The target, a phage ABA sandwich domain-containing protein from Bacillus: MRSNAVINELIQDRLFNGYKKKITPDECFELLGDIVADELAFDNDGKVVNLKNFAGEMSLALQVVEKLQKDYGLNFYLSREHDFIGLEDWCASFDEYEAWAEKPEKATCLAALKALKIR

The starting binder, an antibody Fv numbered sequentially along each chain: VH: QVQLVESGGGVVQPGRSLRLSCAASGFRSFLYDMHWVRQAPGKGLEWVAIIDGLFDDKYYADSVKGRFTISRDNSKNTLHLQMNSLRAEDTAIYYCARDRHTVIDGSLGGLMYVWGQGTTVTVSS VL: QSVLTQPPSVSEAPRQRVTISCSGSSSNIGSSDVNWYQQFPGKAPKLLIYYNNKRPSGVSDRFSGSKSGTSASLAISGLQSEDEAYYYCAAWDSSLTVIVFGGGTKLTVL

Predicted structure:
């Protein structure tokens, strides 16, 4: 099964300008006050962020929509439909940048990544 | 409306090169994973190469790695396969195909639902 | 040899049922969806079954797919002469990082 984790990391990196980094137990304690992880997500200012499950939760995928509309003025469309061959899935698009998936939140995030490709 | 048309096949001697083209219409091909798949005479389908629709990352079958290069020209909405150092075993009909999904969502990858008619490459002396 | 194993041929009388097997491994069928393609002689392949068991609109419900463990199966009921074709299974292989096909099965309707 393809993990949403790769999609979520790409969304964080490409849209919210963050990155993931392996950390030592000492670094984890310094950053969080406890030793609870061996890898953390960071924004471009180097602040720890929770890596959000954008592709797994529709409410979080909608934050991706808002960010793309704010930063690039893209119009978002989401529908459940059959394509021209007769395959049924969720179709998400940002302007002309479309993607298809079994879940609407995943389709939304994949379409977002396509829209960011030319950026 | 959505259509793929391959061209550039022909008869060539071993060691020579050919460049295949796949003209896409009805969609913007750079937004989709695009494949080359070949079929030798009397044989089954063999996947050859992919260029992905997110990052233009390229992947090849071991049988062609180092000799073939997949690429696309987005201004002309065409997919290409540059075939160097051709061998007799490269003789096949070459199809281009559009994937519905992306290699990043690999459990759903390889859903080639739009195919061209193919172009024939014959490598013989 | 193909990564996915299919019988080279199957045959059955009209209006009967036939199955075509596709055997793989944990790195392909065991972890990825299986798609099936139909190919008539001289024609390009056509998508027949996707996501293991789903049919595009326009594909007869006489065709059905299933998957169990590292194997997949295509069943064709009510065989008709126009079902004579080659049938290929395909799946993503996470270990090889490529798409793998079965060797293809020629269906003959007796």

The site spans the target's helices (V6, L10, L110 to K117), a strand (Y97 to A101) and a loop where hydrophobic F84, I85 and L87 lie between acidic D83 and D89. All structures and binding effects here come from a predictive model, not from laboratory measurement.

What does heavy-chain I104→V do in CDR-H3?

Result: Predicted binding is about the same, and the starting design remains the incumbent, the best so far. Isoleucine rests against target V6 and L110. Valine, one carbon smaller, keeps V6 and trades L110 for R2 and I7, apparently an even exchange.

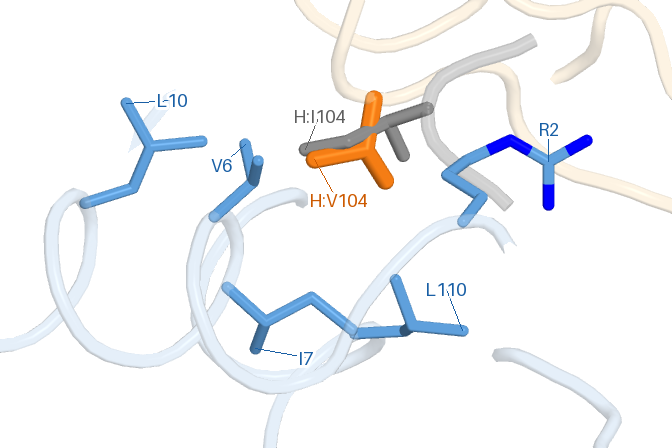
Heavy-chain I104→V near target V6, I7 and L110, with the old side chain gray, the new one orange and target residues blue. Here and below, any dashes link polar atoms that lie close in one sampled model; the text goes by what most predictions agree on, which may be fewer bonds.

How does heavy-chain L54→A fare in CDR-H2?

Result: The variant is predicted to bind worse. Leucine lies against target L113 and K114, whereas alanine only grazes K117. A methyl group is probably too short to cover this helix surface.

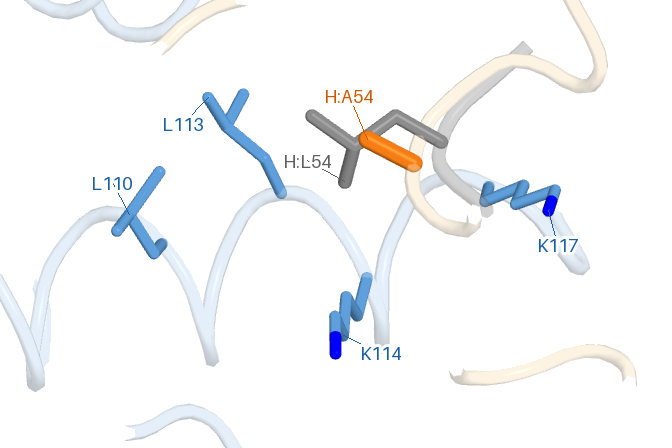
Heavy-chain L54→A beside target L113, K114 and K117.

What about heavy-chain Y32→V + Y113→W, in CDR-H1 and CDR-H3?

Result: The predicted effect is negative. Valine gives up tyrosine's hydrogen bond to target E98, and heavy-chain R28 loses its salt bridge to target E96. Tryptophan retains target F84, I85 and L87 and adds D83. The lost polar contacts may be the cost, but neither replacement is tested alone.

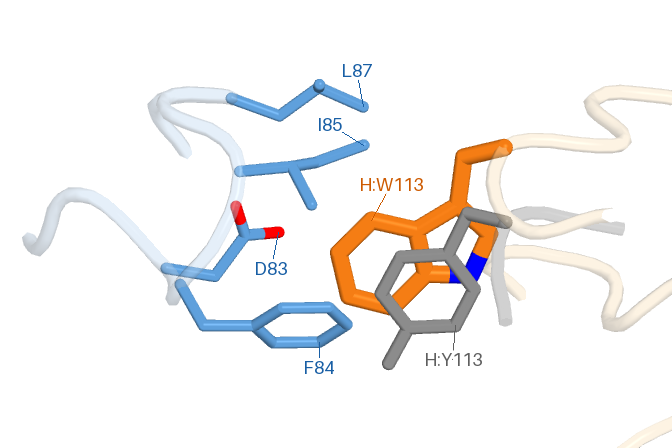
Heavy-chain Y113→W with target D83, F84, I85 and L87.

What follows from light-chain Y51→L in CDR-L2?

Result: Binding is less likely, by the model. Tyrosine hydrogen-bonds to target D89 and lies against E102, while leucine finds no lasting partner. A purely hydrophobic side chain seems ill suited to this acidic patch.

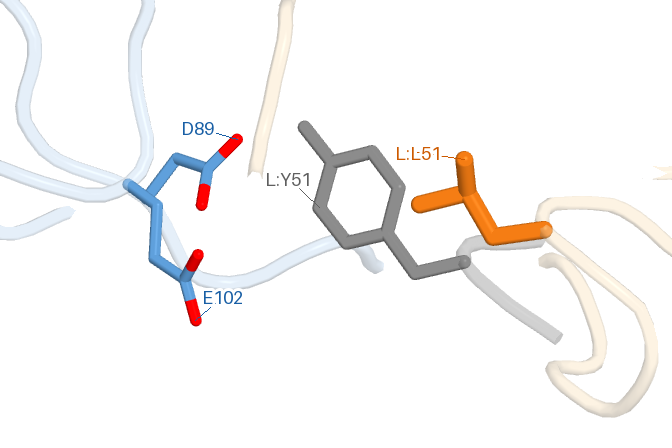
Light-chain Y51→L near target D89 and E102.

What does heavy-chain S107→Q do in CDR-H3?

Result: The predicted effect is neutral, so serine stays. It only brushes target R2, and glutamine only brushes M1, suggesting a peripheral position.

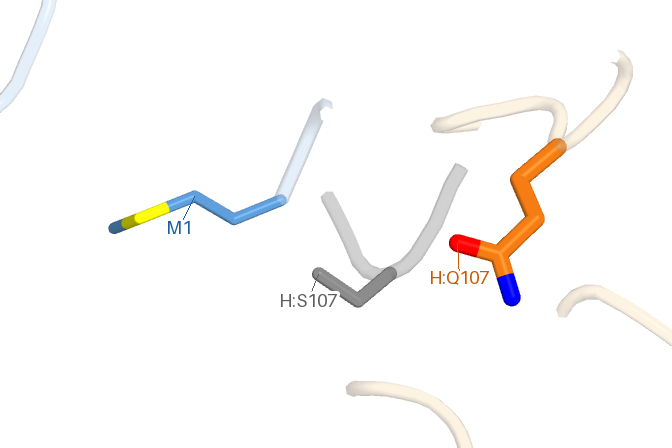
Heavy-chain S107→Q near target M1, with the old binder overlaid on the new pose.

How does the framework replacement light-chain Y50→K fare?

Result: It is predicted to bind worse. Tyrosine leans on target L87 and hydrogen-bonds to the E88 backbone. With lysine, the model cannot place the binder reliably, so the new contacts are unknown. A flexible, charged chain may be a poor substitute for the ring.

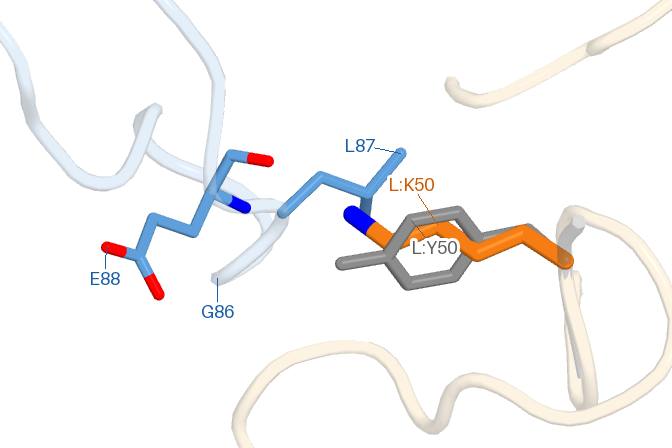
Light-chain Y50→K, overlaid on the earlier pose, with target G86, L87 and E88.

And heavy-chain L31→Y in CDR-H1?

Result: By the model, this variant is less likely to bind. Leucine touches target Y97, and its backbone hydrogen-bonds to target K114. The variant's binding geometry is uncertain, so crowding by the larger ring is only a guess.

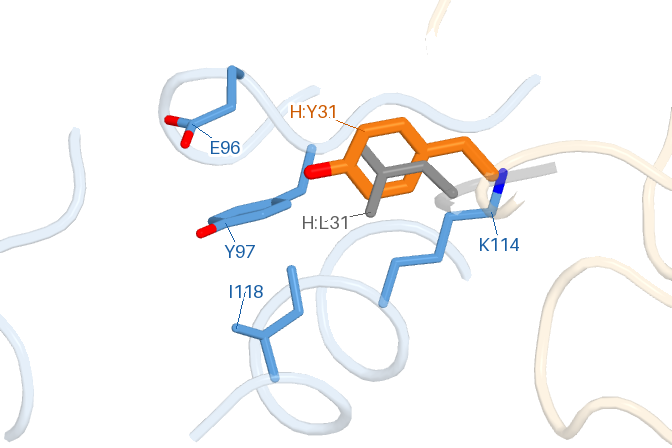
Heavy-chain L31→Y among target E96, Y97 and K114.

What happens with heavy-chain L54→I in CDR-H2?

Result: Predicted binding hardly changes, and leucine stays. Isoleucine keeps contact with target L113, though not K114. Set beside alanine, this suggests that enough hydrophobic bulk to reach L113 is what matters.

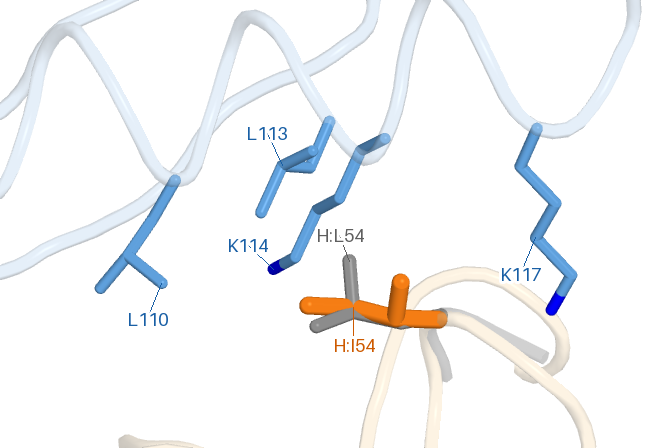
Heavy-chain L54→I beside target L113 and K114.

What about heavy-chain Y113→D in CDR-H3?

Result: The variant is predicted to bind better and becomes the incumbent. Tyrosine covers target F84, I85 and L87. Aspartate keeps only I85 and sits near the like charge of target D83, while heavy-chain R100 loses its salt bridge to target D89. These changes do not explain the gain. It may arise at heavy-chain Y32, which now rests against target E98 and W100 and hydrogen-bonds to the latter.

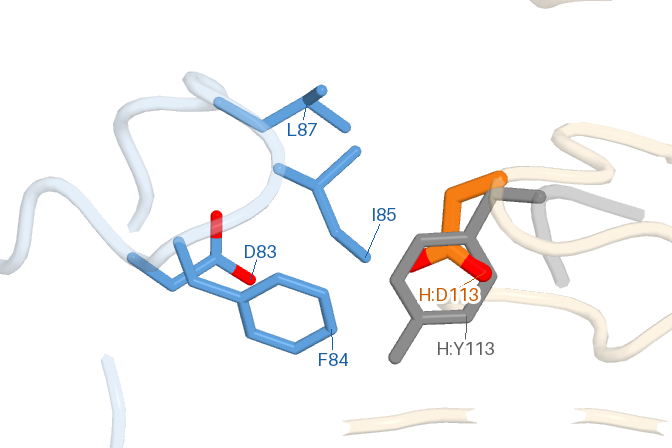
Heavy-chain Y113→D with target D83, F84, I85 and L87.

What does light-chain S57→T do in CDR-L2?

Result: Binding is about as likely, by the model, and the incumbent stands. Both residues make a backbone-to-backbone hydrogen bond with target G86, which needs no particular side chain. Threonine adds another bond to that backbone, without evident benefit.

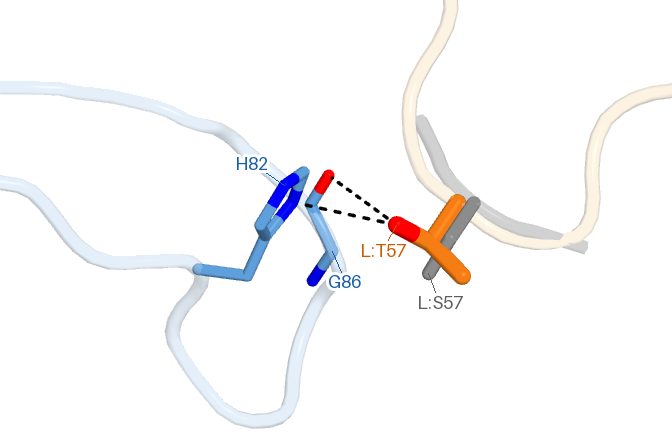
Light-chain S57→T near target H82 and G86.

What follows from light-chain Y50→V in the framework?

Result: The predicted effect is negative. Valine meets target I85 in place of L87, the hydrogen bond to the E88 backbone disappears, and the binder shifts on the target. Tyrosine's reach and hydroxyl may help seat the antibody on this loop.

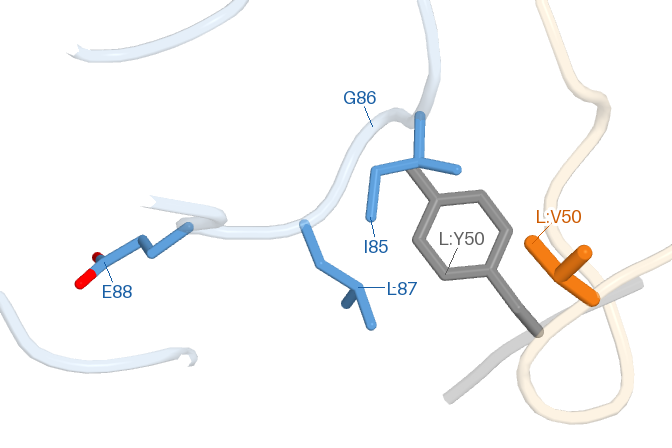
Light-chain Y50→V with target I85, L87 and E88.

How does heavy-chain R98→E + light-chain Y50→L fare?

Result: The pair is predicted to bind worse. In CDR-H3, arginine skims target D83 and I85, whereas glutamate contacts F84. Leucine touches target I85 and L87 but cannot bond to E88 as tyrosine does. That loss, or added negative charge near an acidic loop, could be responsible.

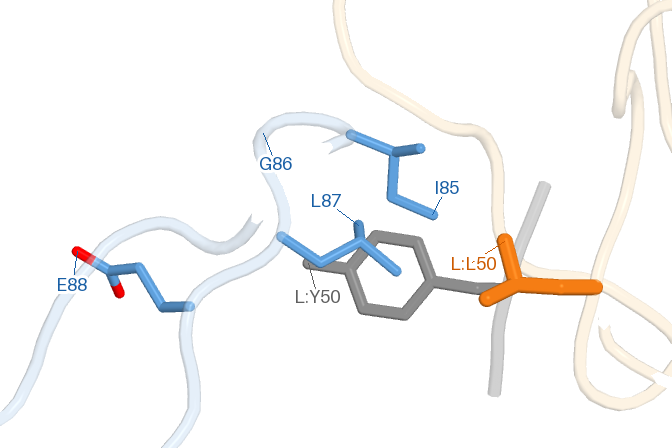
Light-chain Y50→L with target I85, L87 and E88.

What happens with heavy-chain R28→K + L31→N in CDR-H1?

Result: The predicted effect is positive, and both replacements join the incumbent. Lysine gives up arginine's salt bridge to target E96 and has no stable partner. Asparagine preserves leucine's contacts with target Y97 and the backbone bond to K114, adding hydrogen bonds to the backbone of target E96 and E98. Its small amide plausibly suits this exposed backbone, although the two replacements cannot be credited separately.

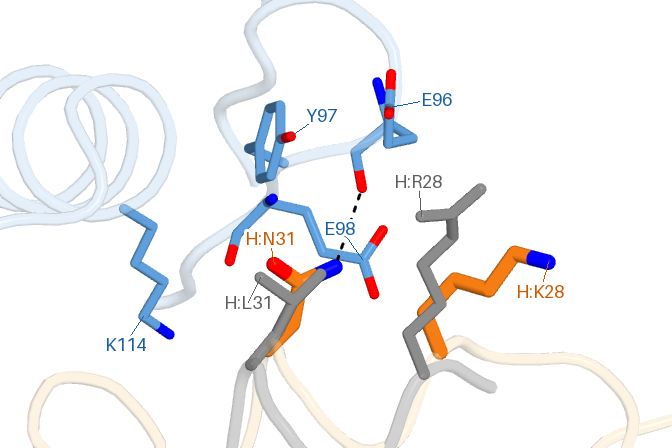
Heavy-chain R28→K + L31→N near target E96, Y97, E98 and K114.

And heavy-chain G53→L + I104→V, in CDR-H2 and CDR-H3?

Result: The model makes binding less likely. Glycine scarcely meets target K114. Leucine's backbone bonds to it, but heavy-chain N31 and L54 lose their holds on that lysine. Valine also loosens isoleucine's contact with target V6. Since I104→V alone is neutral in the starting design, disturbance around target K114 is the likelier cause.

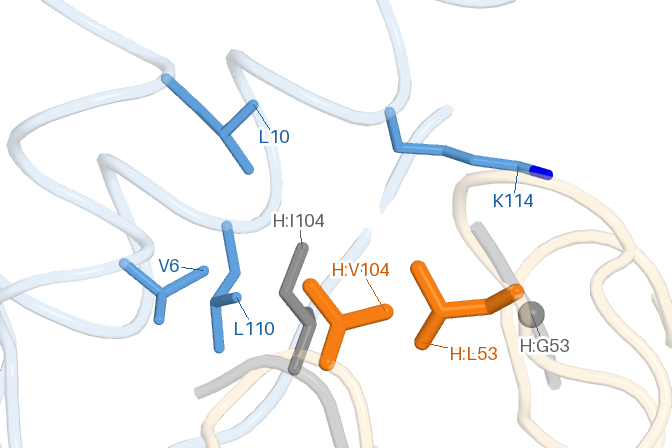
Heavy-chain G53→L + I104→V with target V6, L10, L110 and K114.

What does heavy-chain H101→Y do in CDR-H3?

Result: This variant is more likely to bind, by the model, and becomes the incumbent. Histidine only grazes target D89 and W100. Tyrosine fits against both, plus R2 and A101, and hydrogen-bonds to D89, which loses its bond to light-chain Y51. Nearby, heavy-chain T102 gains a hydrogen bond to target K114. The longer side chain probably fills space that histidine leaves open.

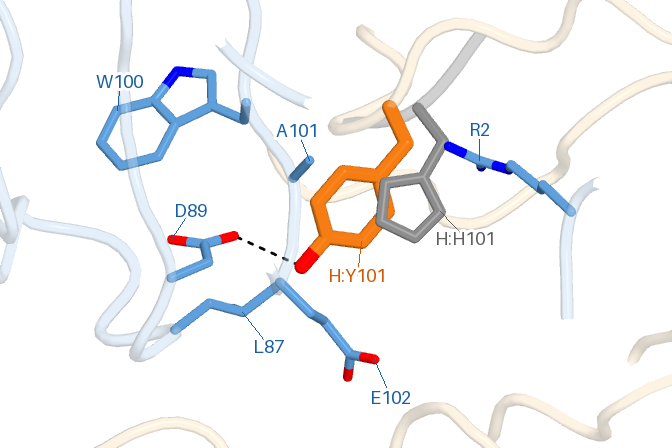
Heavy-chain H101→Y among target R2, D89, W100 and A101.

Which design is best overall?

It carries heavy-chain R28→K + L31→N + H101→Y + Y113→D. Its interface is modelled with confidence, and it is predicted to bind far better than the start.

Its sequence: VH: QVQLVESGGGVVQPGRSLRLSCAASGFKSFNYDMHWVRQAPGKGLEWVAIIDGLFDDKYYADSVKGRFTISRDNSKNTLHLQMNSLRAEDTAIYYCARDRYTVIDGSLGGLMDVWGQGTTVTVSS VL: QSVLTQPPSVSEAPRQRVTISCSGSSSNIGSSDVNWYQQFPGKAPKLLIYYNNKRPSGVSDRFSGSKSGTSASLAISGLQSEDEAYYYCAAWDSSLTVIVFGGGTKLTVL

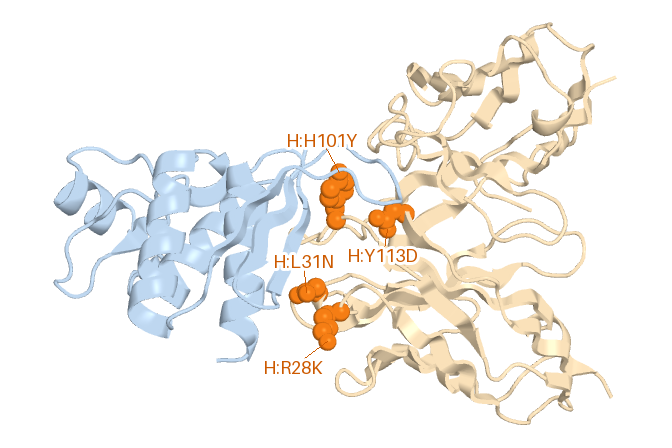
The final complex, target pale blue and binder pale orange, with side chains that differ from the start as orange spheres.

What does this target want from a binder?

Along the target's strand, the predictions favor side chains that both pack and hydrogen-bond: heavy-chain Y101 and, on evidence from paired replacements, N31 and Y32. On the helices, they favor leucine or isoleucine at heavy-chain 54 and accept isoleucine or, as a lone replacement, valine at 104. At the target's loops, they favor tyrosines at light-chain 50 and 51, while heavy-chain R100, never varied, pairs with target D83 and D89. Aspartate is preferred to tyrosine at heavy-chain 113, perhaps indirectly.

The predictions argue against alanine at heavy-chain 54, tyrosine at heavy-chain 31, lysine or aliphatic residues at light-chain 50, leucine at light-chain 51 and, less certainly, bulk at heavy-chain 53.